Scientist: The target is a 4-vinyl reductase 4VR domain-containing protein from unclassified Candidatus Bathyarchaeota: MPKHSFSFQFVTFNDMVSALELIFSPSAASVILFTAAVRCGAQSYNRMKKEFGTKEEALRRLSELKRKENWGKLTFRDVDFVKGSGKVIVADAFETIACKAEGGREAGQPCCNFLRGFLTGFLSELFEKSMTVNEEKCAGNGDEHCVFTFR

The starting minibinder is: GKTIVEKLEENAGDPEKLFEIIKKFLKKLVKVLPEEVKSKDPEKDIKLLISIMVRMFVYGKKNGSEEDFLNLKSALAVLSVLEDILNAALQ

Backbone model:
């Protein structure tokens, strides 16, 4: 991505989050962001669904797209394609920058609620079930990478 | 009626209309919020959010013909969620 586009995208997203927190509170803004992200993830799946023939291809395509968009490097592990469960490791997650820069997030808490919502929406559509996605480790909280589980 | 997202899409080429659509919407929303969640300076905070969202939308439409851009998709989704909150409060 052009250097100009990269700075605008992340700075502007972080500014929106901060403005939402000022208007609604941090906890309410977090719920708004998660809910919005679920819708984004579902919409992303629906745009992509004609581009792949298998669930394996869908996950590979998602990883390629988000890396190109600088959202992070997604690596799927331990995926059960029948049950719809597994793990997602995200290196360089865009959302951890906001967590660290704000300094106001609760210490010891994972902070990637937009990414968690996005994965929830996308994977729920892909596996045709209501997914539960948890962030088990977070780079914004001192871990090496963000780690999400889905089931 | 038309959703906030539908209104924005219909006026994508007109930043001044985008500003006014989002402004009217956010002013309504702030009026229905409980006092304990309102900011100390809602006029300032609303104006800031409006300008951010207009820029996110304009940037996303310029660059987003085939991609899932964070700015465009997140801004539209946030507004859609806020519209559900407003509609629930007005029942």
């Amino acid at each position: 991505m052009p250097k100009h586009s990269f700075s605008f995208q992340f700075v502007t997203f972080n500014d929106m989050v901060s403005a939402l927190e000022l208007i609604f509170s941090p906890s309410a803004a977090s719920v708004i962001l998660f809910t919005a992200a679920v819708r984004c993830g579902a919409q992303s799946y629906n745009r992509m669904k004609k581009e792949f023939g298998t669930k394996e291809e869908a996950l590979r395509r998602l990883s390629e797209l988000k890396r190109k968009e600088n959202w992070g490097k997604l690596t799927f592990r331990d995926v059960d394609f029948v049950k719809g469960s597994g793990k997602v490791i995200v290196a360089d997650a865009f959302e951890t920058i906001a967590c660290k820069a704000e300094g106001g997030r609760e210490a010891g808490q994972p902070c990637c609620n937009f990414l968690r919502g996005f994965l929830t929406g996308f994977l729920s559509e892909l596996f045709e079930k209501s997914m539960t996605v948890n962030e088990e480790k977070c780079a914004g909280n001192g871990d090496e990478h963000c780690v999400f589980t889905f089931r | 009626g038309k959703t906030i997202v539908e209104k924005l899409e219909e006026n994508a080429g007109d930043p001044e209309k985008l500003f006014e659509i989002i402004k009217k919407f956010l002013k309504k929303l702030v009026k229905v919020l409980p006092e304990e969640v309102k900011s100390k300076d809602p006029e300032k905070d609303i104006k800031l959010l409006i300008s951010i969202m207009v820029r996110m939308f304009v940037y996303g439409k310029k660059n987003g013909s085939e991609e899932d851009f964070l700015n465009l998709k997140s801004a539209l989704a946030v507004l859609s969620v806020l519209e559900d909150i407003l509609n629930a409060a007005l029942q």

Colleague: All structures and binding effects here are computed estimates, untested by experiment.

Scientist: Binder S39 grazes target L22 and I23, while binder N71 rests on target Q9. Does S39V+N71Y affect binding at all?

Colleague: Yes, it greatly weakens predicted binding. No reliable pose emerges, so neither edit can be singled out. The starting sequence remains the working design.

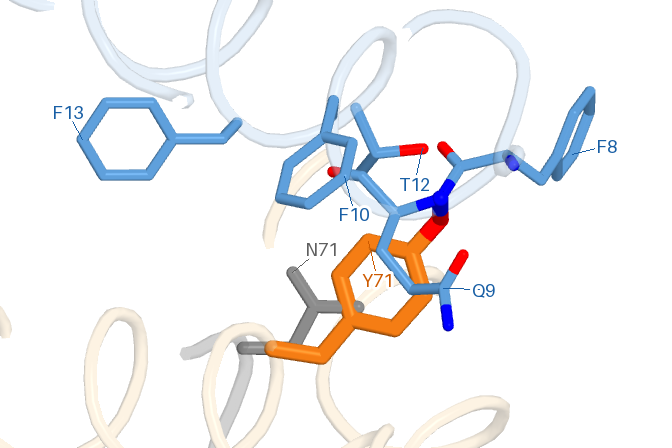
N71Y near target F8, Q9 and F13, with the old side chain gray, the new one orange and target residues blue. Only one of the repeated predictions is pictured each time, with dashes for its possible hydrogen bonds; the text counts only contacts that most of the models share.

Scientist: Binder A75 brushes target M16, and binder L82 lies against target F24 and I32. Does A75F+L82Q bind more tightly or loosely than the working design?

Colleague: Far more loosely, the predictions say, with no dependable pose. Phenylalanine may crowd the interface, or polar glutamine may suit that oily patch poorly.

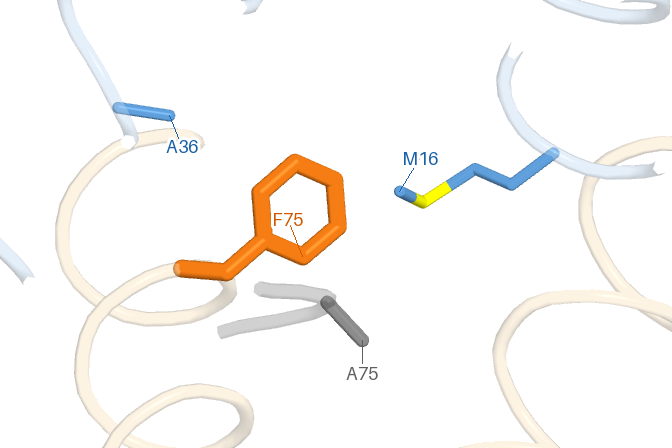
A75F overlaid on the earlier pose, beside target M16 and A36.

Scientist: Binder D68 forms salt bridges with target R47 and K66 and hydrogen bonds with S44 and E69. Binder V81 nestles among target I32, T35, A36 and R39. Is D68E+V81L deleterious?

Colleague: Yes, severely so in the model, and the placement is uncertain. Both edits preserve chemistry but add a carbon, suggesting that size matters at one site or both.

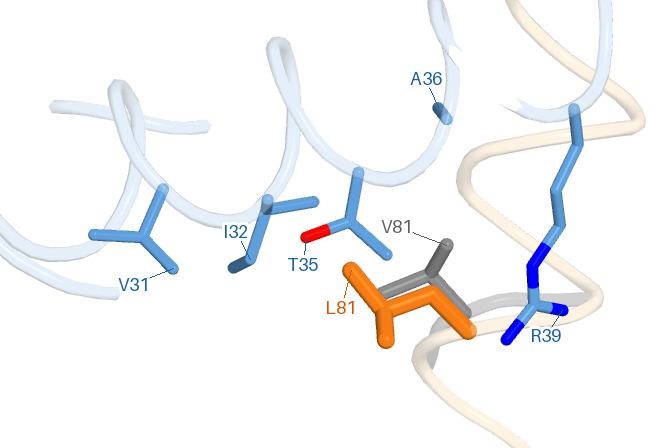
V81L overlaid on the earlier pose, among target I32, T35, A36 and R39.

Scientist: Binder V37, in a loop, skims target I23 and F24. How does V37L+V81Y, which also replaces the valine beside target R39, affect affinity?

Colleague: Predicted affinity drops sharply. Binder L37 stays peripheral, and Y81 keeps target I32, T35 and A36 but loses R39. Binder L70 and I85 lose target F114 and I32, respectively, so the ring may be displacing binder helix 4.

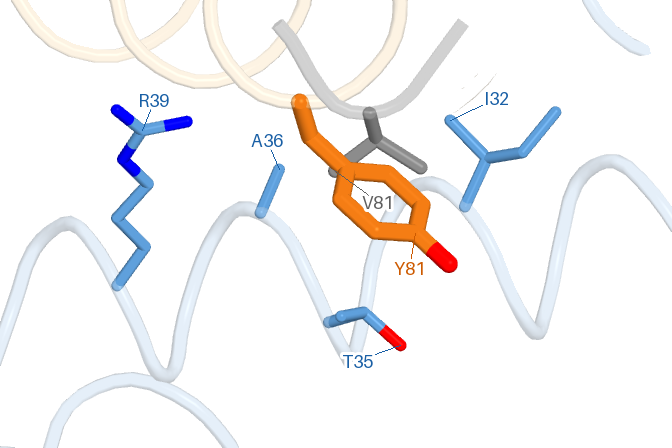
V81Y with target I32, T35, A36 and R39.

Scientist: Binder Y59 leans on target F8. Does Y59V+V81Y, with the same valine replaced, strengthen binding?

Colleague: No, computed binding gets much weaker, without a trustworthy pose. Losing an aromatic contact or crowding binder position 81 could be responsible.

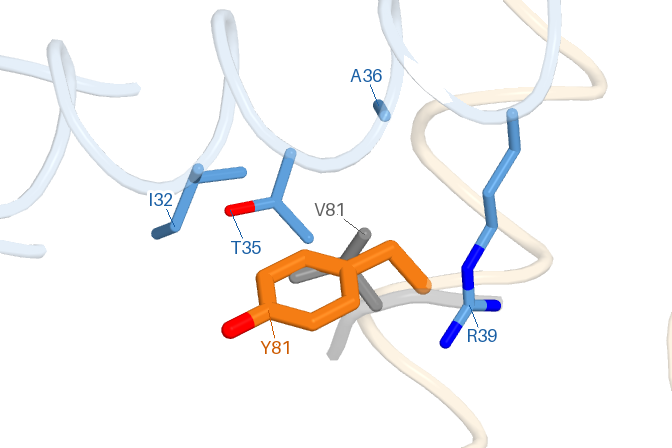
V81Y beside target I32, T35, A36 and R39.

Scientist: Binder L49 touches target A19 and I23, while binder L70 sits among target Q9, F10, F13, W71, F94 and F114. Does L49I+L70Q do anything to binding?

Colleague: Yes, it is predicted to weaken it greatly. The pose is unresolved, but burying glutamine's amide in an aromatic pocket is probably costly. Isoleucine's different branching may contribute.

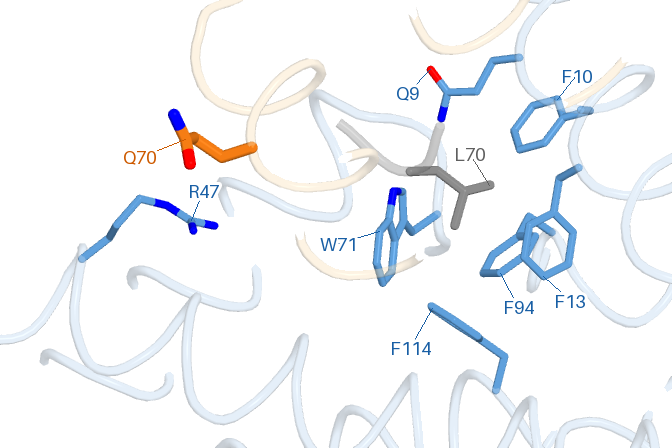
L70Q overlaid on the earlier pose, among target F10, F13, W71, F94 and F114.

Scientist: Binder R55 has no steady partner, unlike Y59 on target F8. Is R55Y+Y59K a tighter or looser candidate?

Colleague: Much looser by prediction, with no settled pose. Lysine may be a poor substitute for a ring against phenylalanine, though its effect isn't isolated.

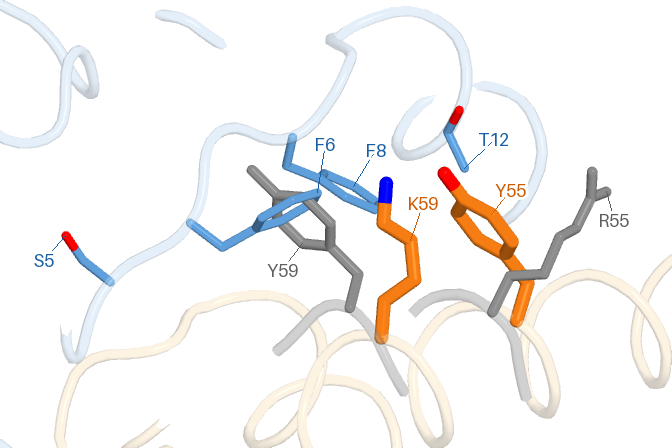
R55Y+Y59K with target S5, F6, F8 and T12.

Scientist: Binder L29, in helix 2, meets target F24, and binder K38 just reaches target I23. Is L29Y+K38V deleterious?

Colleague: Yes, the predicted damage is large. Tyrosine might be too bulky there, but no reliable structure supports an explanation.

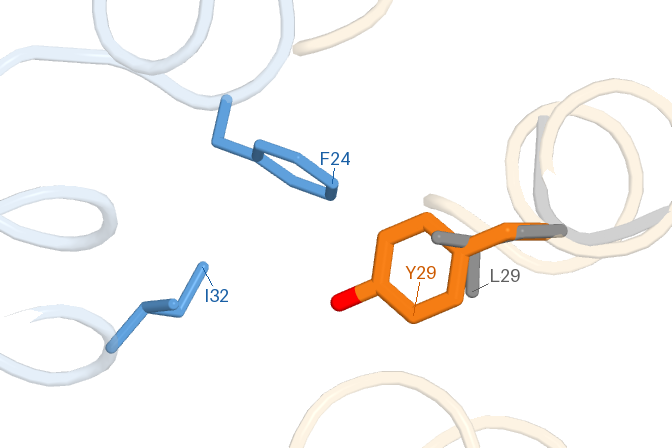
L29Y overlaid on the earlier pose, near target F24 and I32.

Scientist: Binder A77 faces target A36. What happens to affinity with Y59W+A77N, which also changes the ring against target F8?

Colleague: Computed affinity falls steeply, and the binder finds no clear placement. Both side chains grow, so either may outgrow its space.

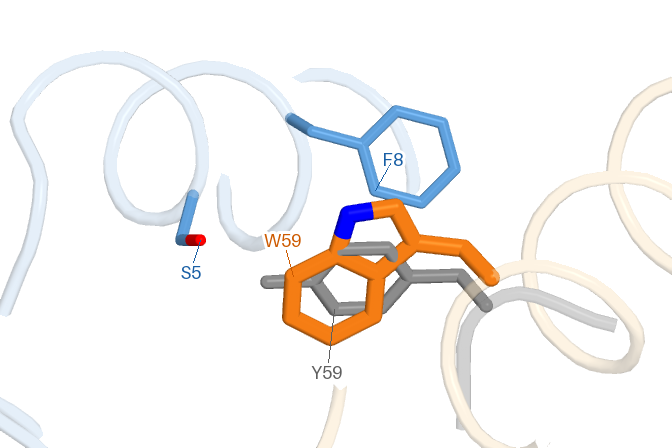
Y59W overlaid on the earlier pose, near target S5 and F8.

Scientist: In the binder's loops, L33 covers target F24 and E67 grazes target E69. Does L33E+E67D strengthen binding?

Colleague: No, it is expected to get far weaker. The contacts are uncertain, but a charge against target F24 plausibly spoils hydrophobic packing.

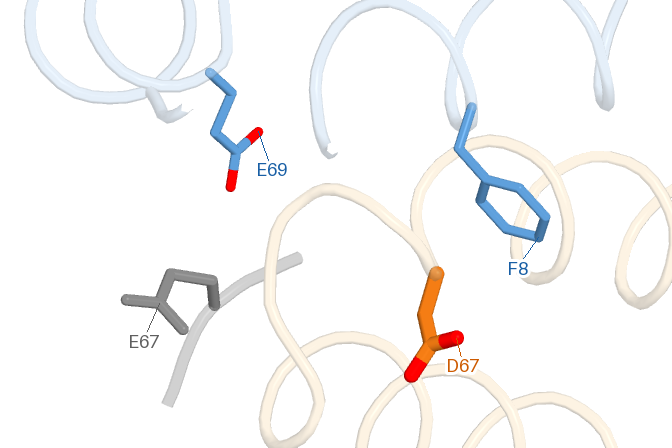
E67D overlaid on the earlier pose, with target F8 and E69.

Scientist: Take binder E67 again, near target E69, and binder N71, on target Q9. Does E67Y+N71L change binding?

Colleague: Yes, it strengthens predicted binding, and this becomes the working design. Binder Y67 still only brushes target E69, whereas binder L71 spreads across target F8, Q9, T12 and F13. Leucine's fit to this largely nonpolar patch is the likely reason, though the edits aren't separated.

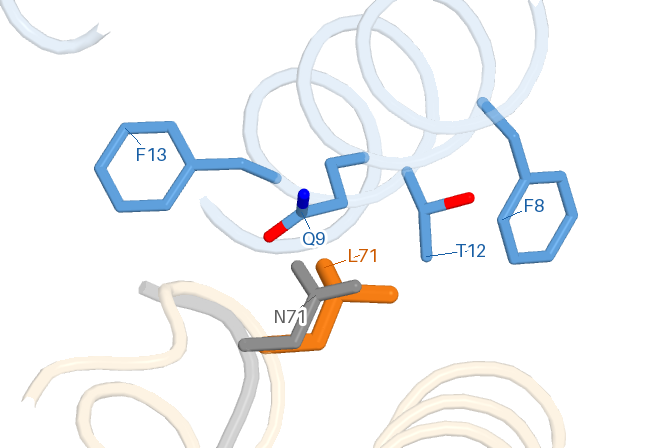
N71L with target F8, Q9, T12 and F13.

Scientist: Binder L70 now contacts target F13, W71, F94 and F114, with a backbone hydrogen bond to Q9. Binder V37 skims target I23. Does V37A+L70F bind more tightly or loosely?

Colleague: More loosely, in the model. Binder A37 remains marginal, while F70 adds target F10 but drops the hydrogen bond. Binder L48 and M53 gain packing, yet S74 loses target F114. The ring may fit only by shifting its neighbors.

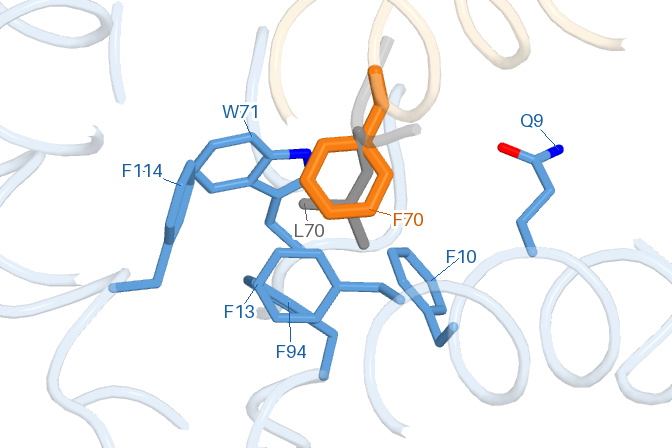
L70F among target Q9, F10, F13, W71, F94 and F114.

Scientist: Binder I52 rests on target D15 and M16, and binder L71 on the patch around target Q9. Is I52L+L71Y deleterious?

Colleague: Yes, strongly, by prediction. Binder L52 loses target M16. Binder Y71 touches target Q9 and hydrogen-bonds to its backbone, but gives up F8, T12 and F13, and binder S74 also loses F13. The new bond probably can't repay the lost packing.

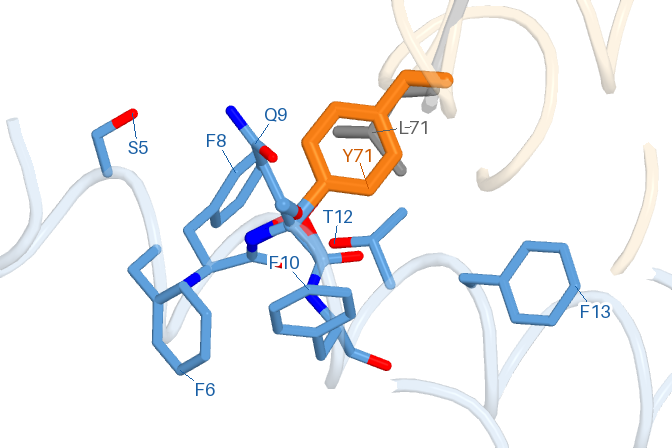
L71Y near target F8, Q9, T12 and F13.

Scientist: Binder E36 lightly touches target I23 and F24. How does affinity respond to E36L+L71K, which also replaces the leucine against target F8 and F13?

Colleague: Modeled affinity decreases greatly, with no credible pose. Lysine's charge likely suits those rings poorly, although E36L may also hurt.

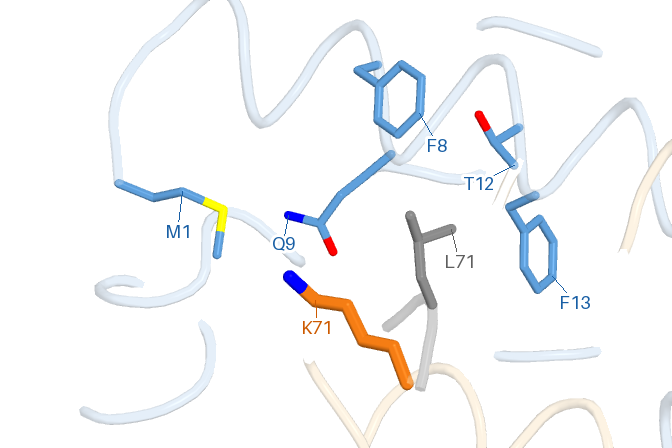
L71K overlaid on the earlier pose, near target F8, Q9, T12 and F13.

Scientist: In binder helix 3, D45 meets target L22 and I23, and L49 meets target A19 and I23. Does D45N+L49A strengthen binding?

Colleague: No, predicted binding gets weaker. Binder N45 and S39 hydrogen-bond to target L22's backbone, and binder V37 to target S25's. But binder A49 trades target A19 for L22, binder I52 loses target M16, and binder L70 and S74 lose target F13. Shrinking the leucine may tilt the binder away from those contacts.

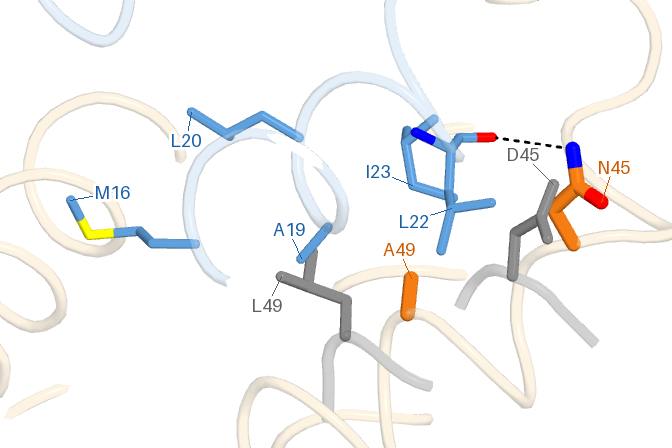
D45N+L49A with target M16, A19, L22 and I23.

Scientist: Binder A77 sits against target A36, and binder S80 hydrogen-bonds to target R39. Does A77T+S80V make any difference?

Colleague: Yes, computed binding is much weaker. Binder T77 reaches target R39 and C40 as well as A36, while binder V80 touches R39 without the hydrogen bond. Crowding or the missing serine hydroxyl may outweigh the added contact.

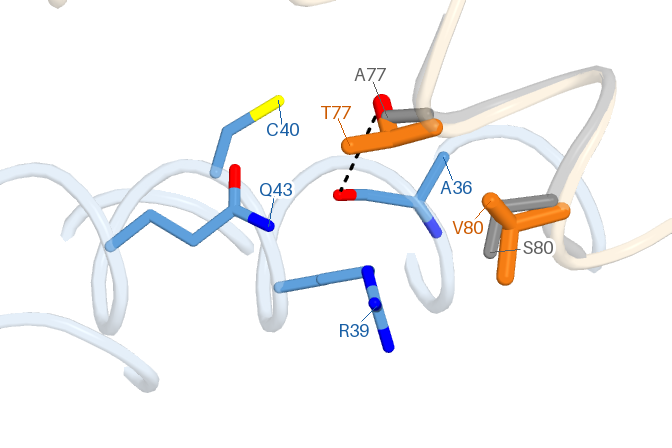
A77T+S80V with target A36, R39, C40 and Q43.

Scientist: With binder E36 skirting target I23 and F24, and binder Y59 on target F8, is E36L+Y59F tighter or looser?

Colleague: Far looser, as modeled, and no dependable pose explains why. Phenylalanine removes only a hydroxyl, but E36L appears in another poor candidate, so either could matter.

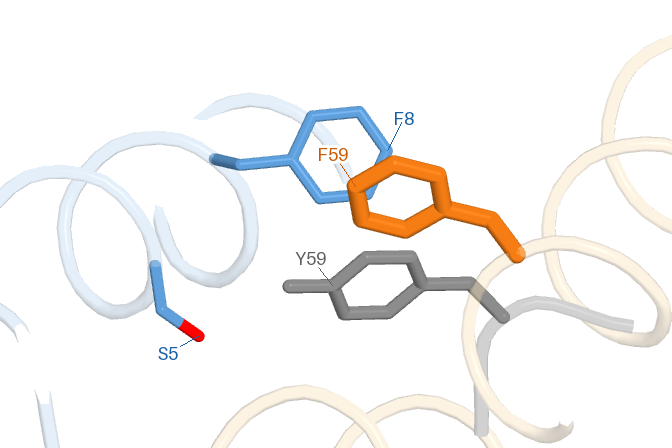
Y59F overlaid on the earlier pose, beside target S5 and F8.

Scientist: Binder D45 lies against target L22 and I23, while binder I50 has no lasting target contact. Is D45H+I50T deleterious?

Colleague: No, it is predicted to be advantageous, and both edits join the working design. Binder H45 keeps the same partners, and T50 still has none. Binder S39 settles onto target L22 and I23, and binder V37 gains a backbone hydrogen bond with target S25, though binder M56 loses target T12. The loop may seat better, but D45N+L49A also removes the charge and gains that bond, so those changes alone don't guarantee improvement.

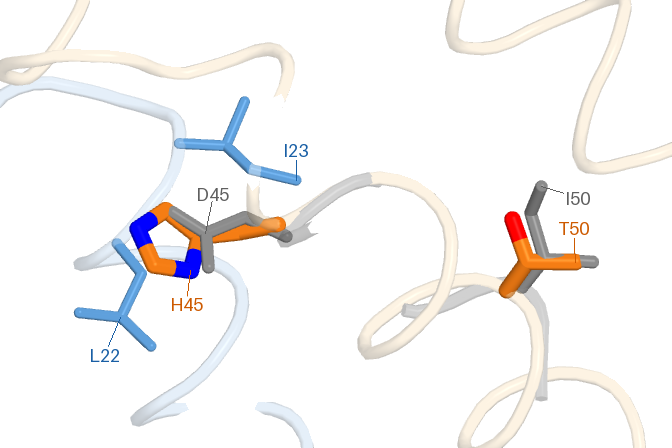
D45H+I50T with target L22 and I23.

Scientist: Which design is best overall?

Colleague: The one carrying D45H+I50T+E67Y+N71L, predicted to bind far better than the start: GKTIVEKLEENAGDPEKLFEIIKKFLKKLVKVLPEEVKSKDPEKHIKLLTSIMVRMFVYGKKNGSEYDFLLLKSALAVLSVLEDILNAALQ

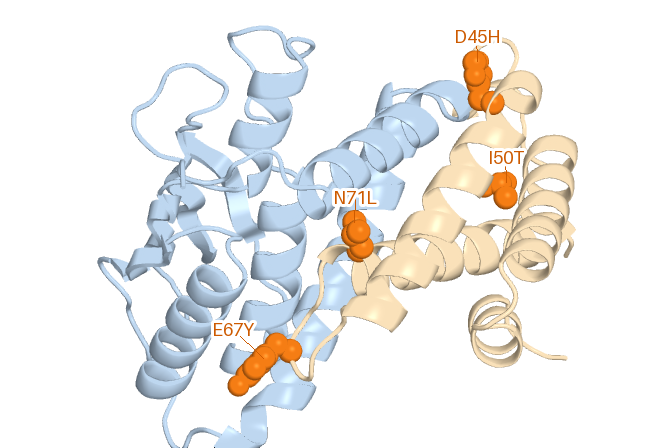
The final complex, with the target pale blue, the binder pale orange and side chains differing from the start as orange spheres.

Scientist: What does this target want from a binder?

Colleague: The predictions favor a closely fitted hydrophobic face. On binder helix 4, that means leucine at 70 in the pocket of target F10, F13, W71, F94 and F114, leucine at 71 beside it, and compact A77 and V81 against target A36. Binder L29, L33 and L82 surround target F24. Along binder helix 3, L49, I52 and Y59 cover target A19 and I23, M16, and F8, respectively, and histidine at 45 is favored together with threonine at 50.

The favored design also keeps its polar partners: binder D68 with target R47 and K66, and binder S80 and D84 with target R39.

The predictions argue against polar or charged replacements for the interface leucines, larger side chains at binder 77 and 81, and rings at 70 and 71. Even conservative swaps deserve caution. Because every candidate pairs its edits, each preference at a single position remains an inference.